# Reading the interface between a nanobody and a RelE/StbE toxin

The target is a bacterial mRNA interferase toxin of the RelE/StbE family, from a type II toxin-antitoxin system: MIVSFQHRGLEEYFKTGSKRGIQPQHANKLSRVLSVLDQATTIEPILRIPGYRAHELVGDRKGFWSVRITGNWRVIFRFVGEDVELVDYLDYH

The starting binder is a nanobody of 117 residues: EVQLVESGGGLVQPGGSLTLSCAASGFTFSIDIMAWYRQAPGKKRELVANIFDDGETDYMKSVKGRFTISRDNAKNSVYLQMNSLRAEDTAVYYCAAIPLSTTELYWGQGTLVTVSS

This is the structural model for those sequences.
Amino acid sequence: MIVSFQHRGLEEYFKTGSKRGIQPQHANKLSRVLSVLDQATTIEPILRIPGYRAHELVGDRKGFWSVRITGNWRVIFRFVGEDVELVDYLDYH
Amino acid sequence: EVQLVESGGGLVQPGGSLTLSCAASGFTFSIDIMAWYRQAPGKKRELVANIFDDGETDYMKSVKGRFTISRDNAKNSVYLQMNSLRAEDTAVYYCAAIPLSTTELYWGQGTLVTVSS
Repeated sequence: MIVSFQHRGLEEYFKTGSKRGIQPQHANKLSRVLSVLDQATTIEPILRIPGYRAHELVGDRKGFWSVRITGNWRVIFRFVGEDVELVDYLDYH
Repeated sequence: EVQLVESGGGLVQPGGSLTLSCAASGFTFSIDIMAWYRQAPGKKRELVANIFDDGETDYMKSVKGRFTISRDNAKNSVYLQMNSLRAEDTAVYYCAAIPLSTTELYWGQGTLVTVSS
């Protein structure tokens, strides 16, 4: 399950449904990705999801995974045991 | 019981076209993602294209511009229009579906596409 966020607007959307801190056009995809992350205990089911383009990050974000929302927007996260932590939502240029 | 049934495979000349169809039945909830995969002899199964319930699509690089995925949510069906077919497109094509709010992937039995002179 998701135990922490790095993005306040995404955390608010997950906990309350408020879209104030996210791109409104991403809301449906963010909800689906967050539901998948909240159910996940390992990365393997996420790697198999078509269109997510899930992969491990390198460099400064080593140990984090990335899933695609749309365009250059990504959700990144890390596993801690069977939980997901430090969920962030950002635009990759 | 959940079932995915593909159809439309066959033998076609290079440069030709085929339309694959897949009908999903037995789901008690909405299908989030429908996809086409393919597997050529001696190769691992690879994602060809996917389509979300809102119509957004993604394609593998080698088929982009030649293949078009579409879906009919009322029929729980997904289609793959394959144009400008090449010998390397020869494979068994599999339909796949993921229900909303789950990571469980459901598979069809596959339909053979052969592109040969």

The site centres on a target loop running from Ile49 through Pro50 to Arg53. Around it, the target's helices present Lys29, Arg32, Ser35, Val36, Gln39, Pro45 and Arg48, and its strands add Arg68 and Thr70. The nanobody meets this surface with its three binding loops, CDR1 to CDR3, and a little of its framework. Numbering is sequential along each chain and follows no antibody scheme.

All structures here are predicted, and the effect of each edit is computed from them rather than measured. Each mutant is compared with its parent, the best design up to that point, and an edit is carried forward only where stated.

## Around the target's proline loop

The first mutant has arginine in place of Leu105, in CDR3. Versus the parent, it is predicted to bind worse. Leu105 rests against target Pro50, whereas the mutant cannot be placed on the target with confidence. A long, charged side chain is plausibly a poor partner for the nonpolar proline ring.

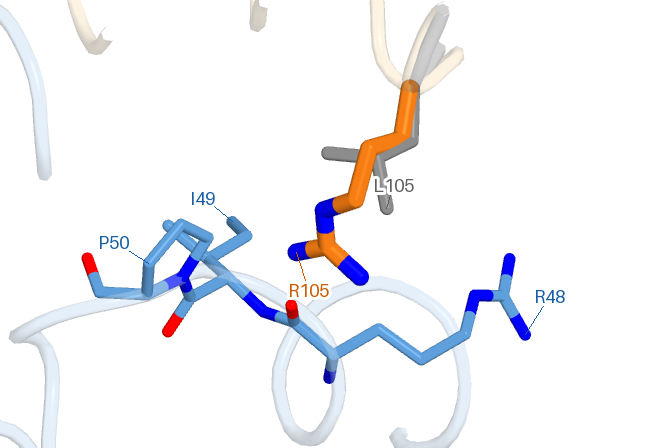
Arginine (orange) in place of Leu105 (gray), laid onto the parent's pose, with target Arg48, Ile49 and Pro50 in blue. Here and below, any dashes link polar atoms that lie close in one sampled model; a bond that most other predictions lack is treated as absent in the text.

Tyrosine in place of Asn50, within CDR2, has a roughly neutral influence on predicted binding. Asn50 touches target Pro50, and the ring reaches Gly51 as well. That gain may be offset elsewhere: binder Ala35 leaves Pro50, binder Glu56 loses its hydrogen bond to target Thr70, and binder Asp58 its salt bridge to target Arg68.

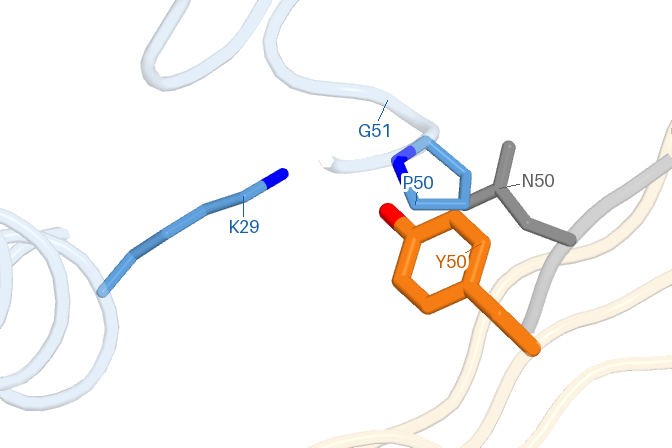
Tyrosine in place of Asn50, with target Lys29, Pro50 and Gly51.

The mutant with tyrosine in place of Phe52, also in CDR2, is predicted to bind less tightly than the parent. Phe52 lies against target Lys29 and Gly51, but with tyrosine no reliable pose emerges. The only addition is a hydroxyl, which may lack room or a polar partner.

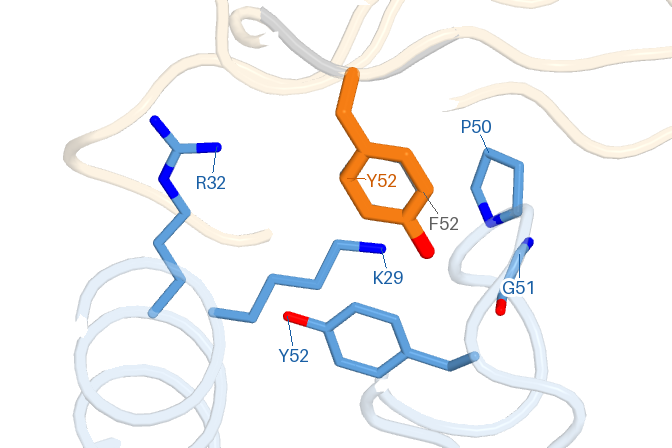
Tyrosine in place of Phe52, laid onto the parent's pose, with target Lys29, Arg32 and Pro50 to Tyr52.

## CDR3 along the target helix

With serine in place of Thr102, predicted binding rises sharply, and this mutant becomes the parent. Threonine has no steady contact with the target, and serine only grazes target Val36, so the contacts do not explain so large a gain. Removing threonine's methyl branch may let the loop settle more easily.

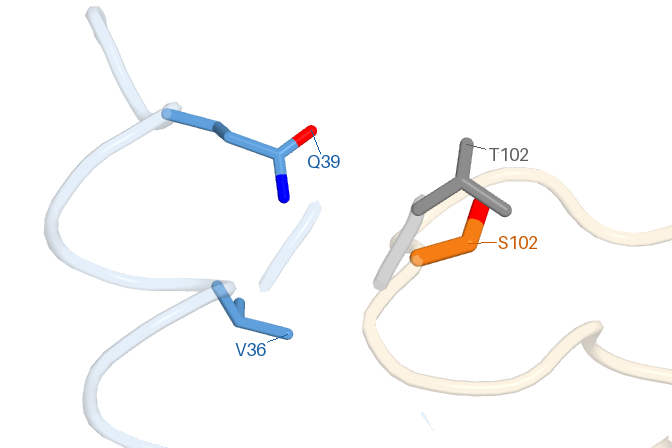
Serine in place of Thr102, with target Val36 and Gln39.

Phenylalanine in place of Ser101 gives a better predicted binder, and the edit is kept. Ser101 makes a backbone hydrogen bond to target Gln39. Phenylalanine preserves it and lays its ring against target Arg32 and Ser35, which suggests a benefit from covering more of the helix.

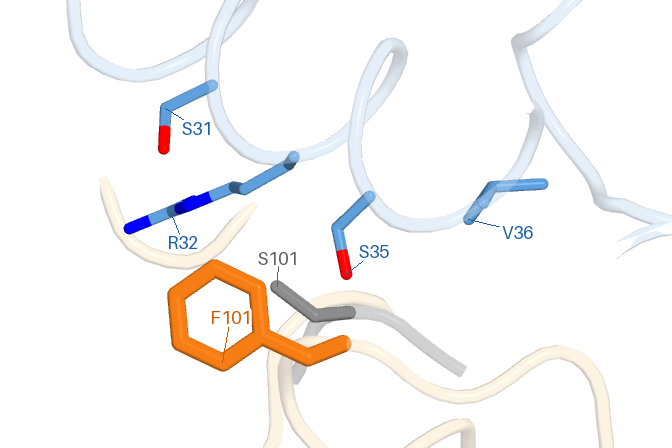
Phenylalanine in place of Ser101, with target Ser31, Arg32, Ser35 and Val36.

Putting aspartate in place of Ser102 is expected to make binding much weaker. In this parent, serine brushes target Val36 and Gln39, while the mutant has no dependable pose. Neither neighbour offers a positive charge, so a carboxylate might shed water here without compensation.

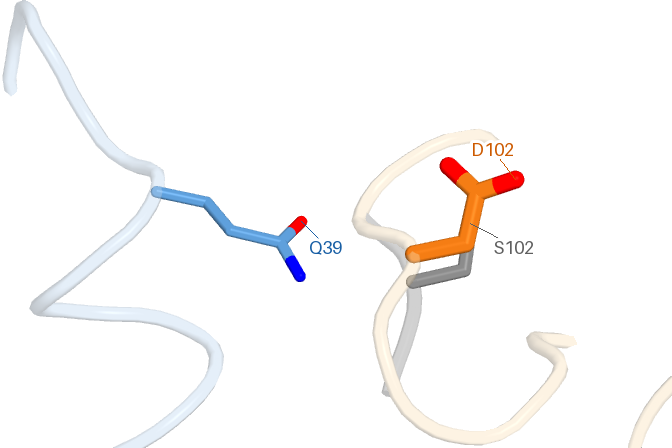
Aspartate in place of Ser102, with target Gln39.

Versus the parent, a mutant with glycine in place of Phe101 is predicted to bind worse. The backbone hydrogen bond to target Gln39 survives, and binder Thr103 picks up target Ile49, but the ring's contacts with Arg32 and Ser35 are gone. Phenylalanine outranks both glycine and serine with the same backbone bond, pointing to a contribution from its side chain.

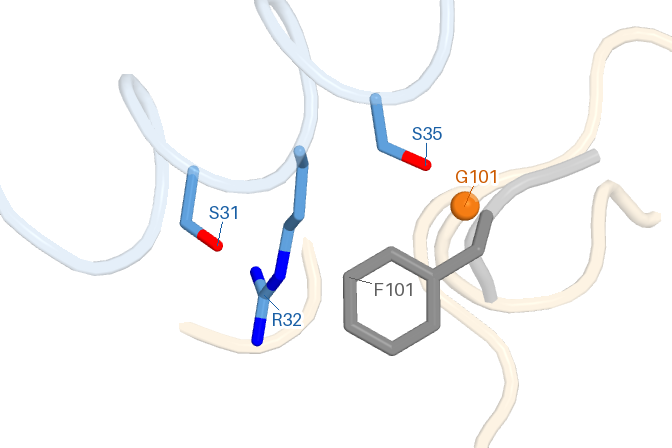
Glycine in place of Phe101, with target Ser31, Arg32 and Ser35.

## Facing target Pro50 and Arg32

Tyrosine in place of Asn50, now in a parent carrying Phe101 and Ser102, strongly disfavors predicted binding. Tyrosine again extends the contact from target Pro50 to Gly51, but this time the nanobody shifts. Binder Phe52 trades target Gly51 for Arg32 and Tyr52, and binder Ile33 reaches target Ile49. Meanwhile binder Asp32 loses its salt bridge to target Arg32, and Ala35 again leaves Pro50. An edit tolerated in one parent can be costly in another.

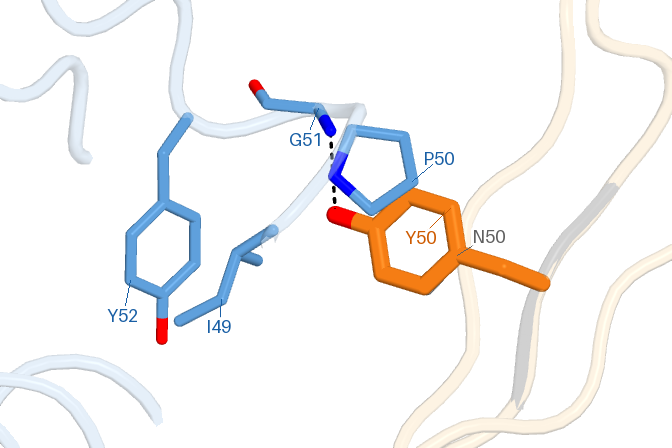
Tyrosine in place of Asn50, with the parent laid onto the new pose beside target Ile49 to Tyr52.

The mutant with tryptophan in place of Leu100, in CDR3, is predicted to bind far less tightly. Either residue leans on target Arg32, but with tryptophan, neighbouring Phe101 loses its own contact with Arg32 and its backbone bond to Gln39. The large indole may crowd that neighbour, at a cost that new contacts from binder Phe52, Glu56 and Thr103 do not repay.

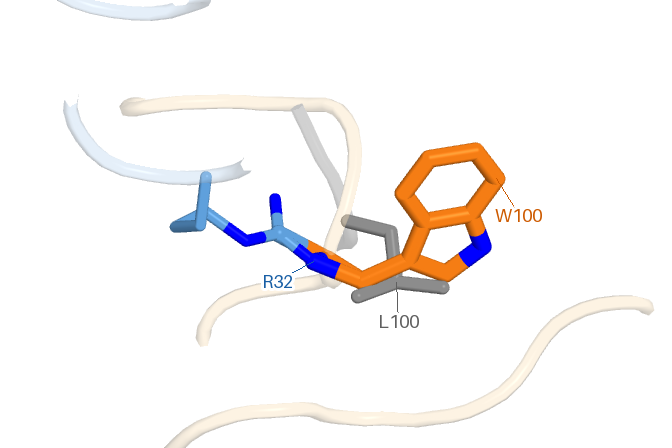
Tryptophan in place of Leu100, with target Arg32.

With histidine in place of Asn50, predicted binding falls steeply. Like tyrosine, histidine touches target Gly51 as well as Pro50, and binder Ala35 loses the proline; binder Thr103 gains target Ile49. Rings may fit awkwardly here, although the Ala35 contact also disappears in the neutral tyrosine mutant, so its loss alone cannot explain the drop.

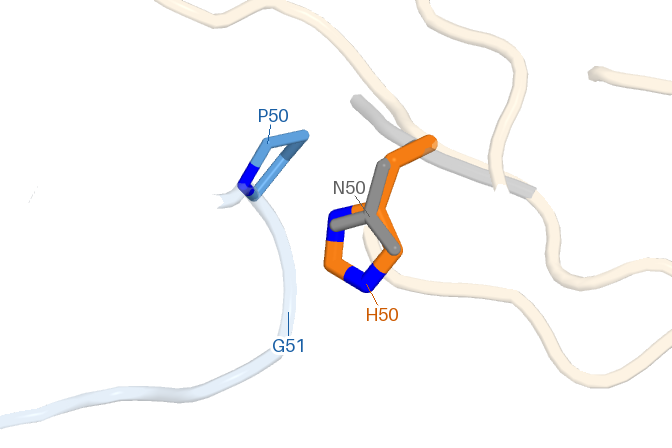
Histidine in place of Asn50, with target Pro50 and Gly51.

Leucine in place of Ile33, in CDR1, gives a much worse predicted binder. Isoleucine fits against target Pro50 and Tyr52, whereas the mutant's placement is uncertain. The two side chains are isomers, so the position of the branch seems to matter beyond size or hydrophobicity.

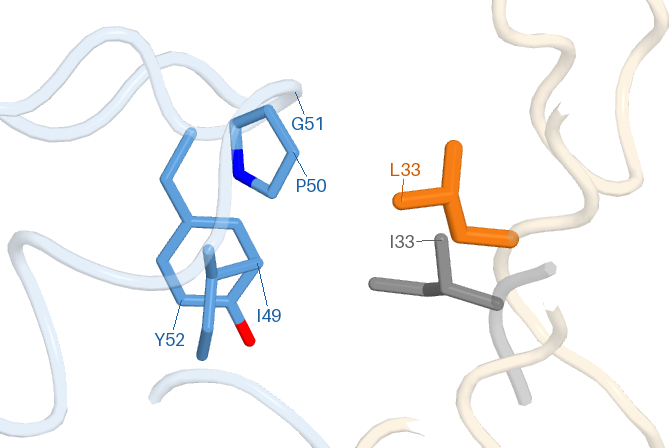
Leucine in place of Ile33, with target Ile49 to Tyr52.

Putting glutamine in place of Asp32, next door in CDR1, is expected to weaken binding greatly. The aspartate forms a salt bridge with target Arg32, and the mutant finds no convincing pose. Glutamine can hydrogen-bond but is longer and uncharged, which suggests that a short acid suits this spot.

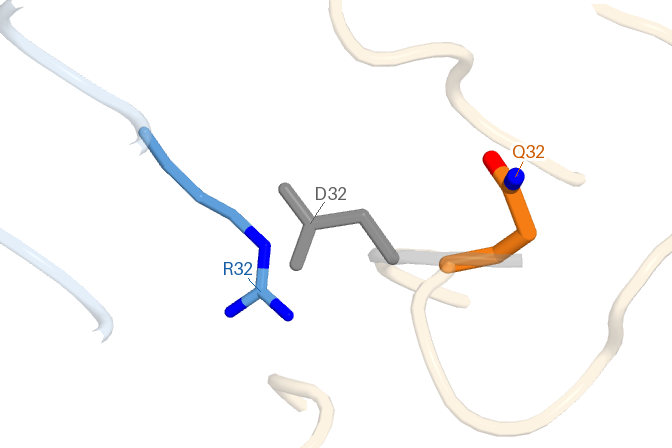
Glutamine in place of binder Asp32, with target Arg32.

## Beside target Arg48, Lys29 and Arg68

Versus the parent, a mutant with aspartate in place of Leu105 is predicted to bind far worse. Leucine only skims target Arg48 and Pro50, while aspartate forms a salt bridge with Arg48 in a shifted pose. New contacts appear with target Ile49, Gly51 and Arg32, but binder Ile33 and Ala35 both leave Pro50, and binder Asp32 loses its salt bridge. The new ion pair apparently cannot pay for that rearrangement.

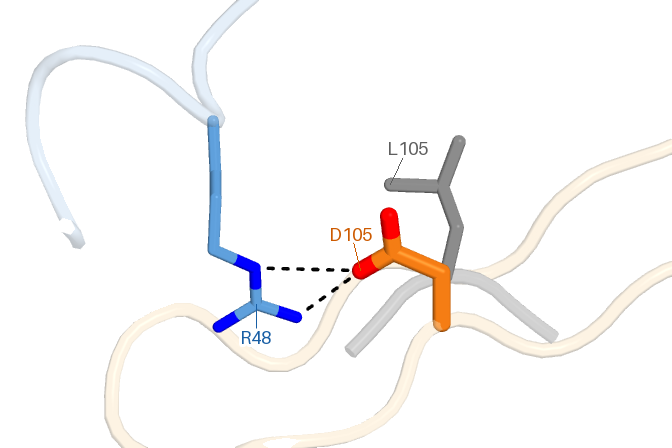
Aspartate in place of Leu105, with the parent laid onto the new pose beside target Arg48.

Glutamine in place of Phe52, within CDR2, disfavors predicted binding. The ring's contact with target Gly51 gives way to a hydrogen bond with target Lys29, and binder Glu56 loses its salt bridge to that lysine. Taken with the tyrosine mutant, this suggests a preference for a wholly nonpolar ring.

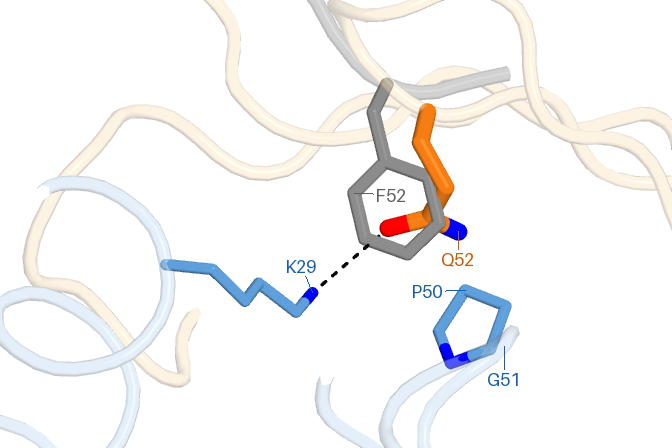
Glutamine in place of Phe52, with target Lys29, Pro50 and Gly51.

The mutant with asparagine in place of Asp58, also in CDR2, is predicted to bind less tightly than the parent. Aspartate forms salt bridges with target Arg53 and Arg68, whereas asparagine manages only a hydrogen bond to Arg68. Binder Phe101 also loses touch with target Ser35. Because the edit hardly changes shape, the missing charge is the likely cause.

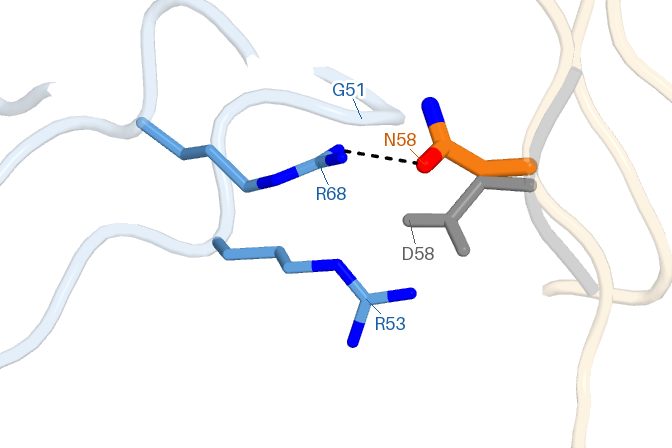
Asparagine in place of Asp58, with target Gly51, Arg53 and Arg68.

## The nonpolar surface at target Ile49, Pro50 and Val36

With leucine in place of Ile98, in CDR3, predicted binding rises, and this mutant becomes the parent. Isoleucine touches target Ile49 and Pro50. Leucine keeps only Ile49, while binder Phe52 regains contact with target Lys29. These contacts do not clearly explain the gain, though moving the branch away from the backbone may ease the fit.

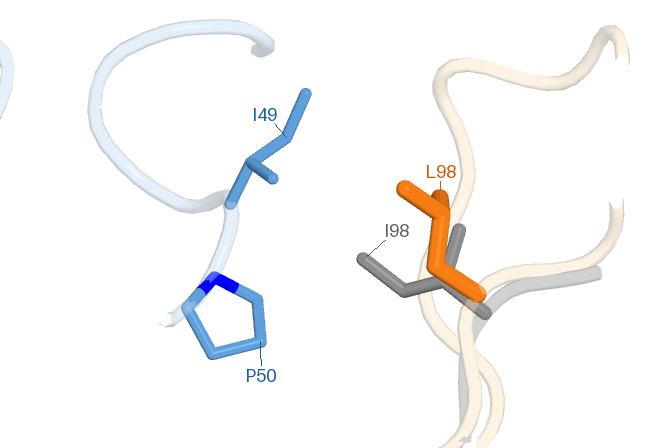
Leucine in place of Ile98, with target Ile49 and Pro50.

Phenylalanine in place of Ile33 gives a much worse predicted binder. The ring keeps target Pro50 but exchanges Tyr52 for Gly51, and the nanobody moves. Binder Asp32 and Asp54 gain salt bridges to target Lys29 and Arg68 respectively, yet binder Ala35, Leu47 and Asn50 all come off Pro50. The added bulk appears to pry the proline away from its other partners.

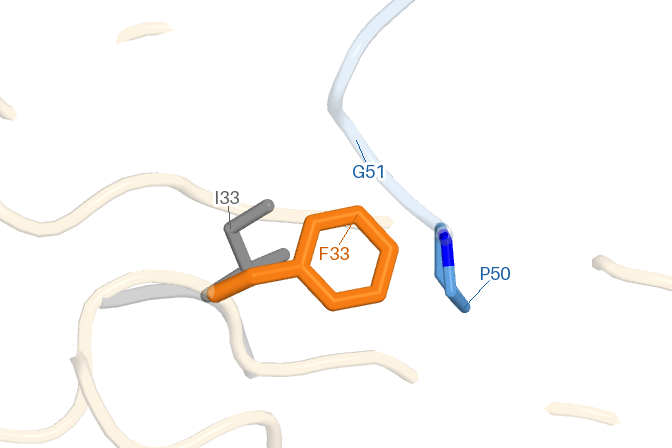
Phenylalanine in place of Ile33, with the parent laid onto the new pose beside target Pro50 and Gly51.

Putting asparagine in place of Ile33 is expected to make binding much weaker. Asparagine still touches target Pro50 and adds a hydrogen bond to its backbone, but gives up target Tyr52. That bond seems a poor exchange for isoleucine's particular nonpolar shape, which neither leucine nor phenylalanine reproduces.

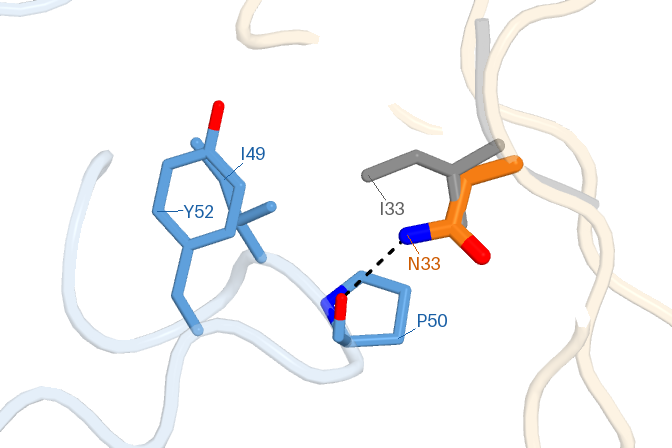
Asparagine in place of Ile33, with target Ile49, Pro50 and Tyr52.

Versus the parent, a mutant with valine in place of Thr103, in CDR3, is predicted to bind about equally well, and the parent is retained. Threonine sits against target Val36, and valine does the same while also reaching Gln39. The two have nearly the same branched shape, so the hydroxyl probably contributes little.

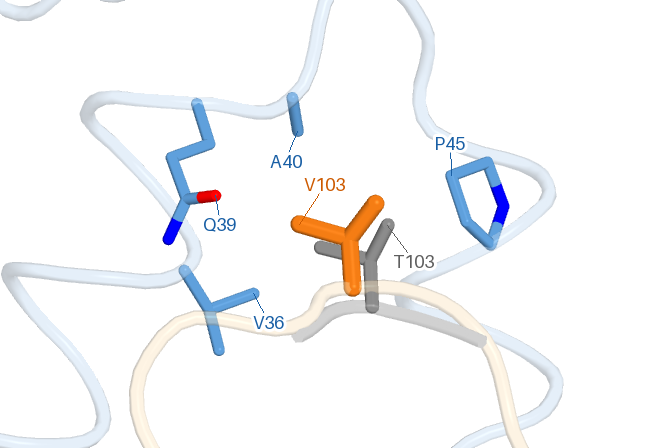
Valine in place of Thr103, with target Val36, Gln39, Ala40 and Pro45.

## The whole interface

The best design carries leucine in place of Ile98, phenylalanine in place of Ser101 and serine in place of Thr102, all in CDR3. It is predicted to bind far better than the start, and its interface is modelled with confidence.

Its sequence is: EVQLVESGGGLVQPGGSLTLSCAASGFTFSIDIMAWYRQAPGKKRELVANIFDDGETDYMKSVKGRFTISRDNAKNSVYLQMNSLRAEDTAVYYCAALPLFSTELYWGQGTLVTVSS

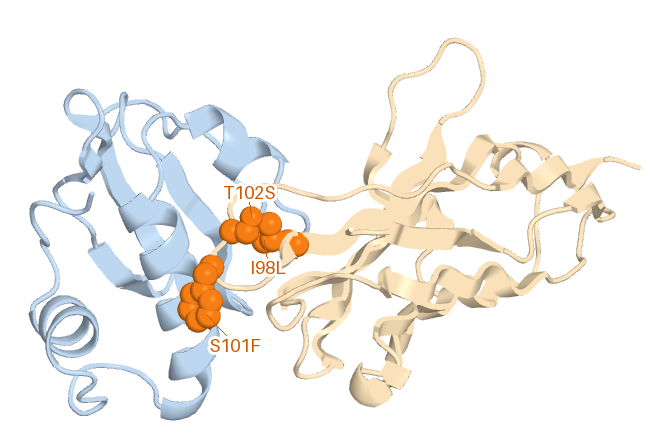
The final complex, with the target pale blue, the binder pale orange, and binder Leu98, Phe101 and Ser102 as orange spheres.

The predictions favor a close, mostly nonpolar fit around target Pro50, supplied by binder Ile33, Ala35, Leu47, Asn50 and Leu105. Position 33 prefers isoleucine to every alternative tried, and position 50 is safest as a compact asparagine. Alongside them, binder Leu98 meets target Ile49, and the plain ring of binder Phe52 covers target Lys29 and Gly51.

Around that centre, they favor acids facing the target's basic residues: binder Asp32 opposite Arg32, and binder Asp58 opposite Arg53 and Arg68. Binder Asp53 and Glu56 also form salt bridges, though no mutant tests them directly.

Along the helix, the favored binder has leucine at 100, phenylalanine at 101, a small neutral serine at 102, and either threonine or valine at 103. In the final model Phe101 retains only its backbone bond to target Gln39, so the role of its ring remains uncertain.

The predictions argue against rings at binder positions 33 and 50, tryptophan at 100, added polarity at 52, aspartate at 102, either charge at 105, and neutralizing the acids at 32 or 58. Nor do they reward a new salt bridge or hydrogen bond that comes at the expense of the fit around the target's proline loop.